The target was a DUF4936 domain-containing protein from Pandoraea.

Target sequence: MAAMHCYVYYRVAGAQASAARALVDALFQRMAAGSSATPRLQIRCDPVTGEHDGATSDATWMELYPDVSPGFVEQLEQQAAQLGLTQLLEGGRHVECFCDAPPCA

Starting nanobody binder, numbered sequentially along the chain: QVQLQESGGGLVQAGGSLRLSCAASGSIFRIVIMGWYRQAPGKQRELVAAISDDGVANYANSVKGRFTISRDNAANTVYLQMNSLKPEDTAVYYCNVFDYDSSGRLSEYWGQGTQVTVSS

Predicted structure:
């Protein structure tokens, strides 16, 4: 069975960054009980300089959930709403999931 | 360990106000999130409001404009001012906190709950 990886990305206003980080840490803690893989939080960075978006401007964040099962996203988004992360992020959380491509024939 | 003591619940008529308090004590390092949840009979526990240690608050849509969350970081205390109360606000209200320990580990704690009853 091919592993599924899910990516959740959104914009975070600079003024909300500290609160959003705390809520993402809490979300990872609540989701850890049922997961074998460690989720990660990433911030968009400039591919030339390596610098990520700063505290004084909006930033794009990505939560990475490797090796998850079907139904994971429904549970994840329920917990994000229960923690208040969804309500903090006015632009919404965007979710995409990917599996390994089949081998070439 | 962190202990949570809620207070301020009770019976109030519709349109009235209540103020809930929750004081955290014990082995506290850095309480990063404090919040209020509620659970009515037969329903799932739901977020009411949460506030980070830098004062950024978020609210459930059903309470925006009526409820205000605030915190006193020096006292490790969170408050919920509930105005314009409706019968559907009747629930047990639970305090919830997330605390980072000295190793950077995040731990979640819950209060025992306080009853809020809004009569029509």
């Amino acid at each position: 069975m091919a592993a599924m990886h899910c990516y959740v990305y959104y914009r975070v206003a600079g003024a909300q960054a500290s609160a959003a980080r705390a809520l993402v840490d809490a979300l990872f803690q609540r989701m850890a009980a049922g997961s074998s893989a460690t989720p990660r939080l990433q911030i968009r960075c400039d591919p030339v300089t390596g610098e990520h978006d700063g505290a004084t401007s909006d930033a794009t964040w990505m939560e990475l959930y490797p090796d998850v099962s079907p139904g994971f996203v429904e549970q994840l988004e329920q917990q994000a709403a229960q923690l208040g992360l969804t309500q903090l992020l006015e632009g919404g959380r965007h979710v995409e999931c990917f599996c390994d491509a089949p081998p070439c024939a | 360990q962190v202990q949570l003591q809620e207070s301020g619940g009770g019976l109030v008529q519709a349109g009235g106000s209540l103020r809930l308090s929750c004081a955290a004590s014990g082995s506290i390092f850095r309480i990063v999130i404090m919040g209020w949840y509620r659970q009515a009979p037969g329903k799932q526990r739901e977020l009411v409001a949460a506030i980070s240690d830098d004062g950024v608050a978020n609210y459930a849509n059903s309470v925006k404009g009526r409820f205000t969350i605030s915190r006193d970081n020096a006292a490790n205390t969170v408050y919920l001012q509930m105005n314009s109360l409706k019968p559907e606000d009747t629930a047990v209200y639970y305090c919830n906190v997330f605390d980072y320990d000295s190793s950077g580990r995040l731990s979640e704690y819950w209060g025992q709950g306080t009853q809020v009853t809004v009569s029509s």

All structures and binding outcomes described here were predicted by computation, and none was measured.

In round 1, the predicted interaction between the target and the N58D+E108D variant suffered badly. Binder N58, in CDR2, had rested against target G84, and binder E108, in CDR3, had formed a salt bridge with target R30. The variant could not be placed reliably on the target. A new charge at 58 or a shorter reach at 108 may have been responsible.

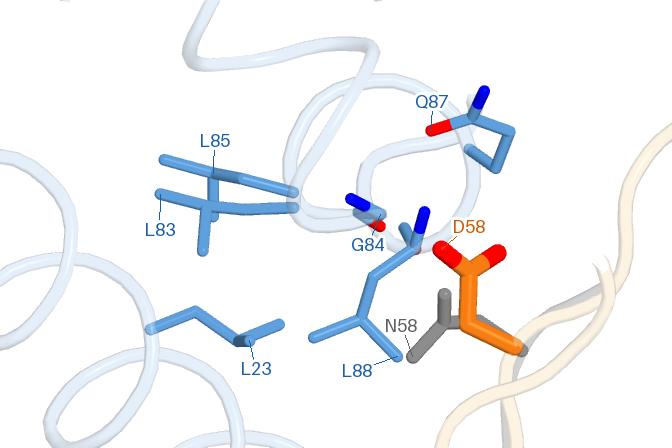
N58D laid onto the earlier design's pose, with the old side chain gray, the new one orange and target L23, L83, G84, L85, Q87 and L88 blue. Here and below, any dashes link polar atoms that lie close in one sampled model; some don't hold up in repeat predictions, and the text doesn't count them.

Following L106I in round 2, predicted binding to the target was enhanced, and this variant became the running best. The CDR3 leucine had packed against the helical target residues D25 and A26. Isoleucine kept both, reached target A22 and gained a backbone hydrogen bond to target Q29, suggesting that its branching suited the helix. The binder also resettled, gaining contacts through I33, Y37 and L47 while giving up others at S52, V56 and N58.

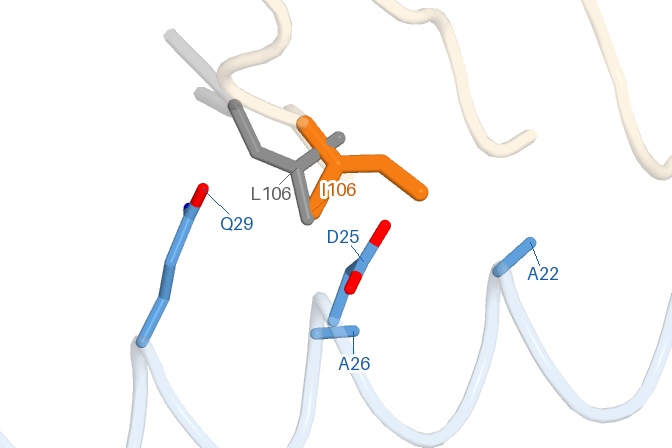
L106I beside target A22, D25, A26 and Q29.

In this binder, round 3's N58S did not appreciably alter predicted binding and was not kept. Asparagine had by now settled against target L88, whereas serine only grazed target Q16 and L88. New packing between binder L47 and target G84 may have compensated.

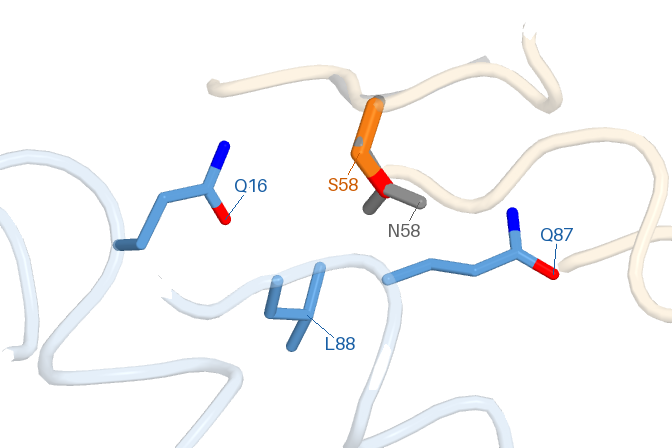
N58S with target Q16, Q87 and L88.

In round 4, the complex between the target and the I106W variant was predicted to be far less tight than that of the running best. Isoleucine had fitted against target A22, D25 and A26, but tryptophan yielded no dependable binding arrangement. Its large ring was probably too bulky for such a close approach.

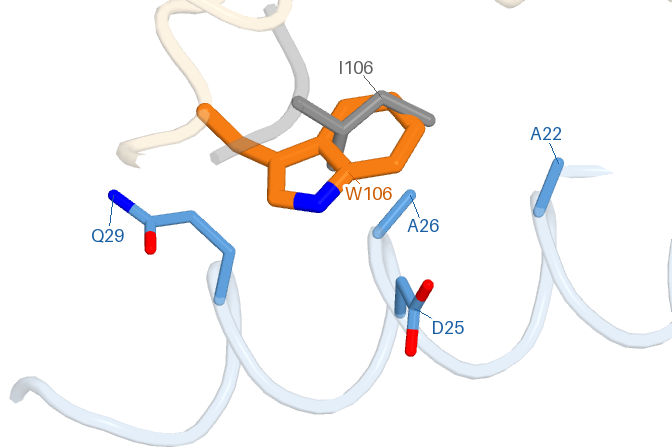
I106W with target A22, D25, A26 and Q29.

Carrying D54E+I106V in round 5, the binder formed a weaker modelled interaction than the running best. Either acid at CDR2 position 54 merely brushed target A15 and S18. Valine kept isoleucine's other contacts but fell short of target A22, which binder I33 also lost. Reduced hydrophobic packing was a plausible cause, although neither change was tested alone.

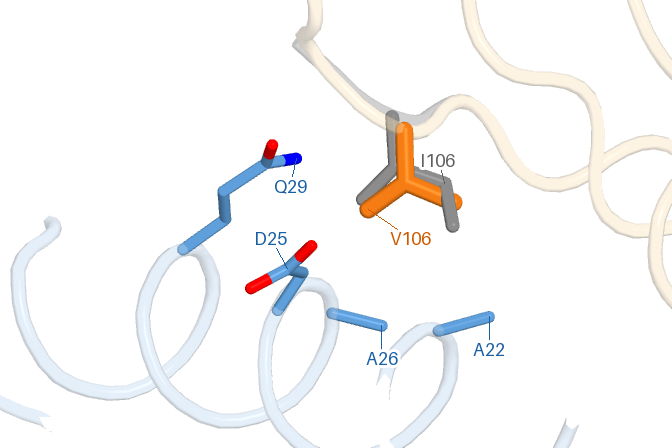
I106V next to target A22, D25, A26 and Q29.

In round 6, the computed interaction between the target and the N58H+I106L variant suffered. Histidine lay against target L23 and G84 instead of L88. Leucine lost its hold on target A22, as did binder Y100. The decline agreed with round 2's preference for isoleucine, leaving histidine's own effect uncertain.

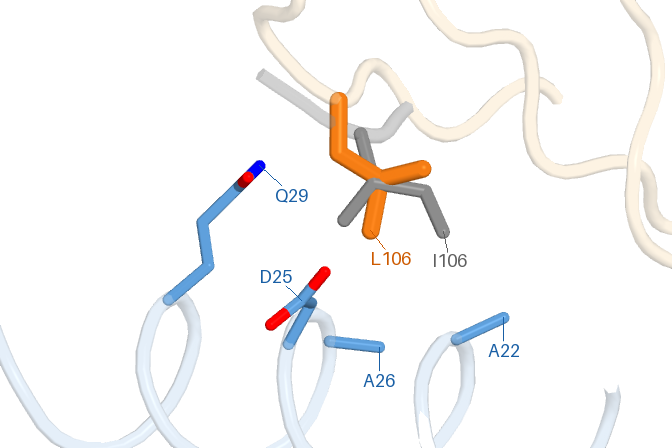
I106L alongside target A22, D25, A26 and Q29.

Following A57T in round 7, predicted binding was essentially unaltered, and alanine stayed. This CDR2 residue had only skimmed target Q16, and threonine found no lasting partner. Binder N58 gained a hydrogen bond to the backbone of target G84 while binder Y37, L47 and V56 lost contacts, shifts that apparently balanced out.

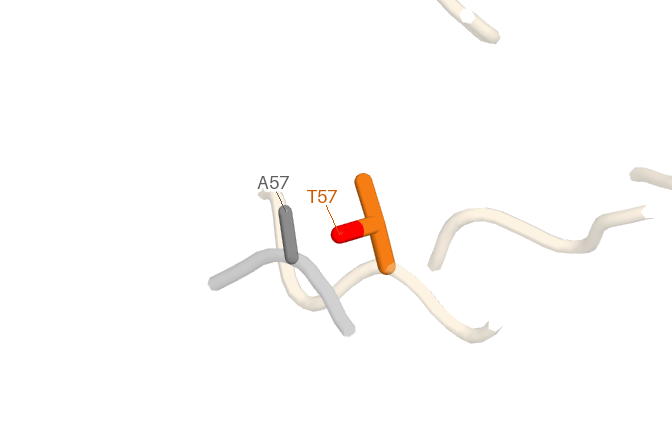
A57T, with no target residue near enough to be drawn.

In round 8, E108W reduced this binder's predicted binding. Tryptophan packed against target A26, R30 and L83, but glutamate's salt bridge to R30 was gone, as was the hydrogen bond from binder Y37 to the backbone of target Q82. Added nonpolar surface seemed a poor exchange for a complementary charge.

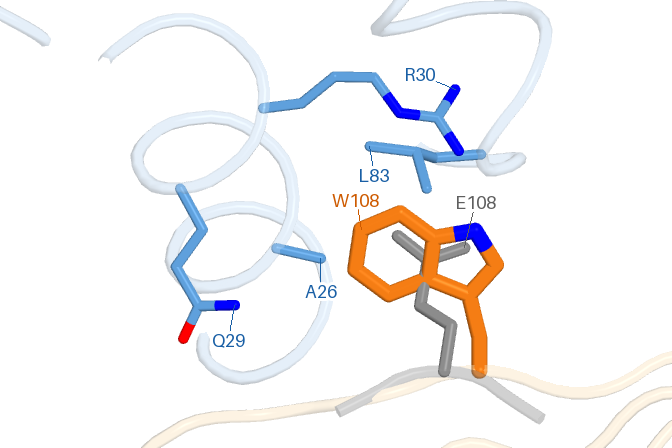
E108W with target A26, Q29, R30 and L83.

In round 9, the complex between the target and the N58Y+R105Y variant was predicted to be tighter than that of the running best, and both changes were carried forward. Where N58 had packed only against target L88, tyrosine also covered target L23, G84 and Q87. In CDR3, arginine and tyrosine at 105 both lay against target Q29. The broader aromatic packing at 58 offered the more visible explanation, but the two contributions were not separated.

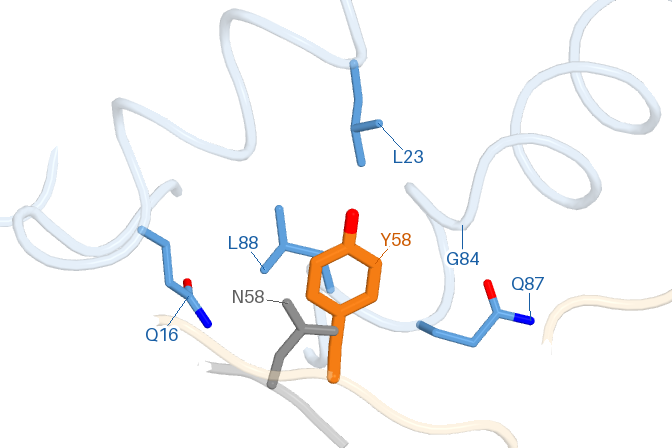
N58Y among target Q16, L23, G84, Q87 and L88.

Carrying V56N in round 10, the binder formed a stronger predicted interaction and became the running best. Valine, in CDR2, had scarcely reached target A15, Q16 and L88. Asparagine packed against target A15 and hydrogen-bonded to its backbone, which valine's hydrocarbon side chain could not do. The backbones of binder A57 and L47 also gained hydrogen bonds to target Q16 and Q87, respectively, and binder Y37 exchanged a hydrogen bond to target Q82 for one to G84. The amide may thus have helped seat the wider interface.

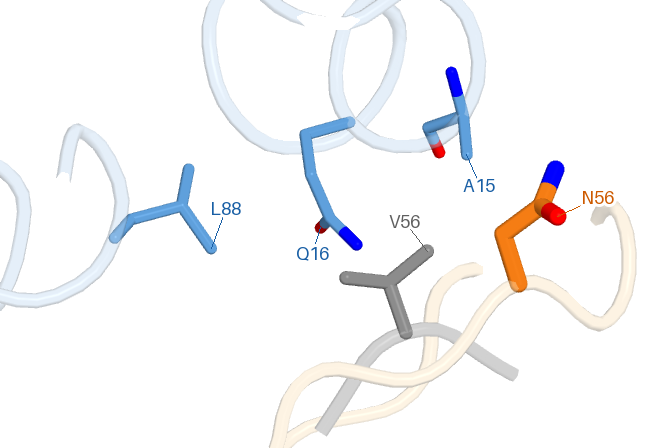
V56N beside target A15, Q16 and L88.

In round 11, the modelled interaction between the target and the F98V variant suffered severely. The CDR3 phenylalanine had spanned target L23, A26 and L83, a nonpolar patch on the helices, whereas valine only grazed target A22. Binder I33, Y37 and L47 lost contacts too, suggesting that the ring served as a hydrophobic anchor that valine was too small to replace.

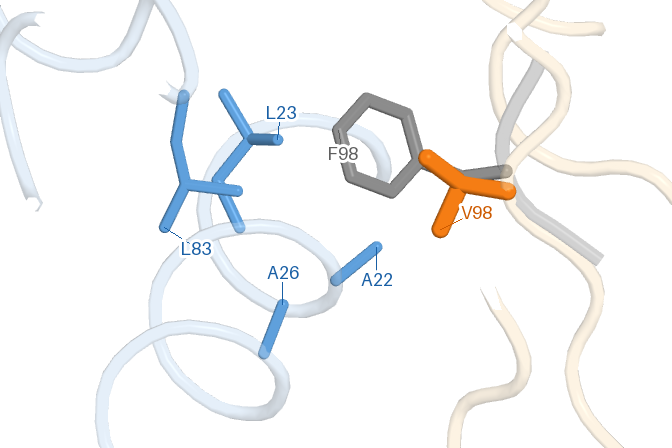
F98V with target A22, L23, A26 and L83.

Following A57P+I106L in round 12, predicted binding was reduced. Proline preserved the backbone hydrogen bond to target Q16, and leucine this time kept all of isoleucine's partners, so the local contacts did not explain the result. Farther away, binder Y37 lost its hydrogen bond to target G84, and binder L47 shifted its packing from target Q87 to G84.

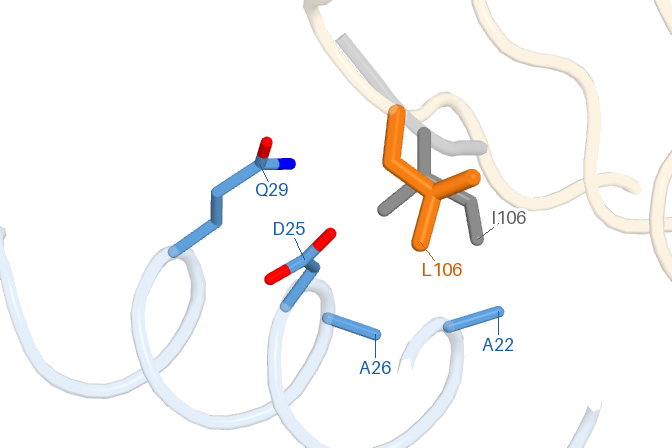
I106L near target A22, D25, A26 and Q29.

In round 13, Y58N+Y105K reduced the binder's expected binding. In the running best, Y58 had packed against target Q87, L88 and E90 and hydrogen-bonded to the Q87 backbone, but asparagine retained only L88. Lysine at 105 hardly met target Q29, against which tyrosine had rested. This supported the value of the tyrosine pair, again without separating its members.

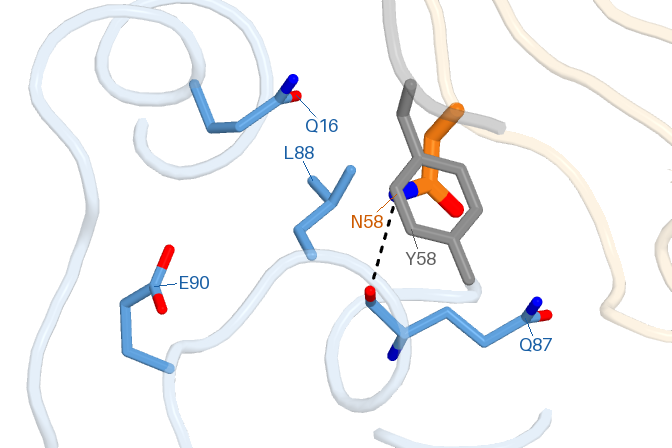
Y58N with target Q16, Q87, L88 and E90.

In round 14, the complex between the target and the S52K variant was predicted to hold together far less tightly than that of the running best. The small CDR2 serine had sat just within reach of target S18 and A19. No trustworthy placement emerged with lysine, perhaps because a long, charged side chain had no room there.

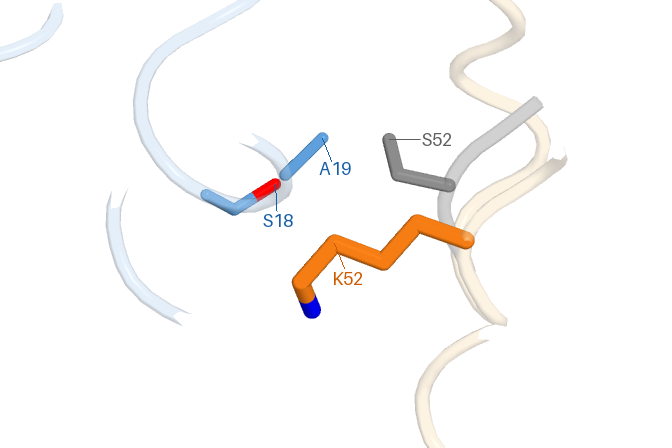
S52K beside target S18 and A19.

Carrying D54E+Y100K in round 15, the binder formed a weaker computed interaction than the running best. Position 54 remained at the fringe of target S18. In CDR3, Y100 had packed against target A22 and D25 and hydrogen-bonded to D25. Lysine made only glancing contact with that aspartate despite its opposite charge, and binder F98 lost target A26. Removing the tyrosine probably mattered, though D54E could not be excluded as a cause.

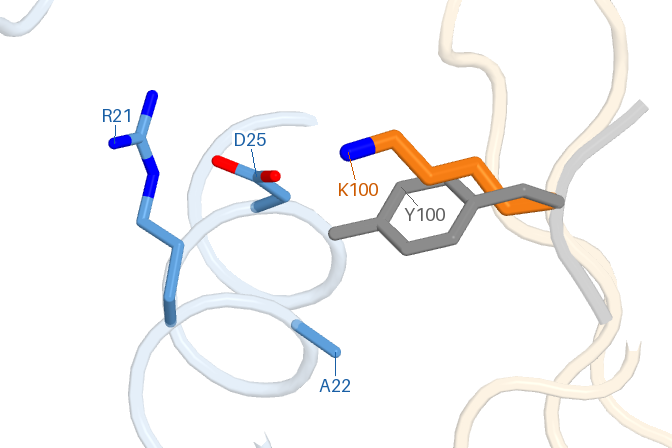
Y100K with target R21, A22 and D25.

In round 16, the predicted interaction between the target and the V32L+I106H variant suffered greatly. Binder V32, in CDR1, and I106 had both packed against target A22, and the variant had no credible bound arrangement. Crowding by the larger leucine, a polar ring at 106, or both could have disrupted this close fit.

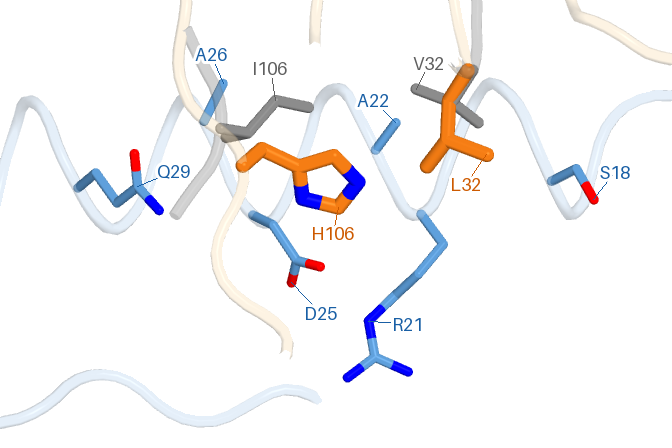
V32L+I106H with target S18, R21, A22, D25, A26 and Q29.

Following D99E+I106L in round 17, modelled binding was reduced. Neither acid at CDR3 position 99 engaged the target consistently, and leucine kept isoleucine's partners. The contacts offered no explanation, although every variant that restored leucine at 106 had fared worse.

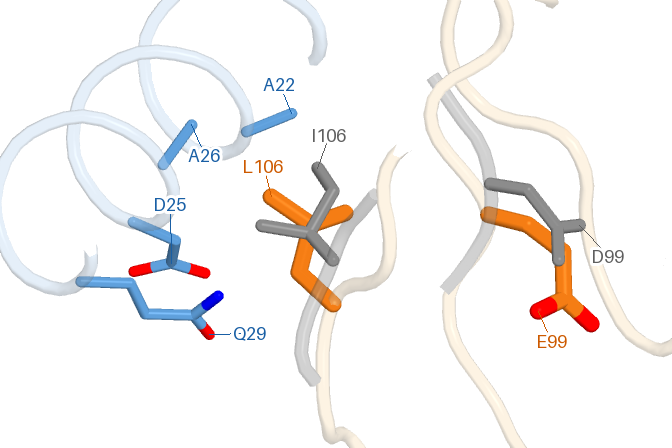
D99E+I106L with target A22, D25, A26 and Q29.

The best design overall came from round 10. It carried V56N+N58Y+R105Y+L106I, had a confidently modelled interface and was predicted to bind far better than the starting nanobody.

Final sequence: QVQLQESGGGLVQAGGSLRLSCAASGSIFRIVIMGWYRQAPGKQRELVAAISDDGNAYYANSVKGRFTISRDNAANTVYLQMNSLKPEDTAVYYCNVFDYDSSGYISEYWGQGTQVTVSS

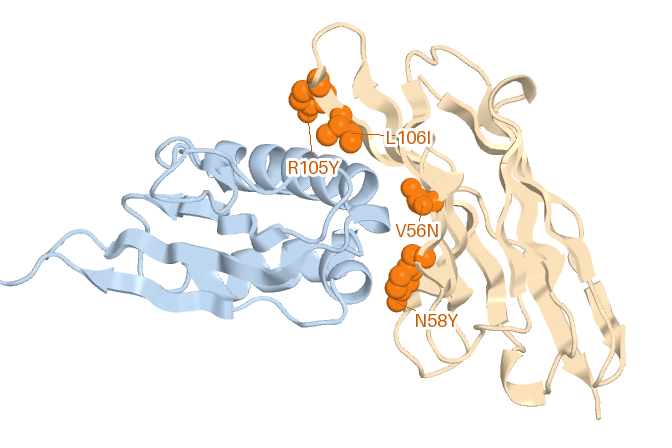
The whole final complex, with the target pale blue, the binder pale orange and the side chains that differ from the start as orange spheres.

Taken together, the predictions favored a binder that covered target A22, L23, A26 and L83 with closely fitting nonpolar side chains: an aromatic ring at 98 and isoleucine at 106, supported by V32 and I33. Along the same helix, they favored tyrosine at 100 against target D25 and glutamate at 108 opposite target R30. They also favored a hydrogen-bonding asparagine at 56 beside target A15 and, as a pair, tyrosines at 58 and 105, the first against target Q87, L88 and E90 and the second against target Q29. The binder's framework, never varied, added hydrogen bonds through Y37 and L47 and a salt bridge from K64 to target E90.

The predictions argued against shrinking binder residue 98, placing lysine at 52, trading the salt bridge at 108 for bulk, or replacing isoleucine at 106, whether with tryptophan or with its own isomer, leucine. Aspartate at 58 or 108, leucine at 32, lysine at 100 and valine or histidine at 106 also looked unfavorable, though each was tested only alongside another change.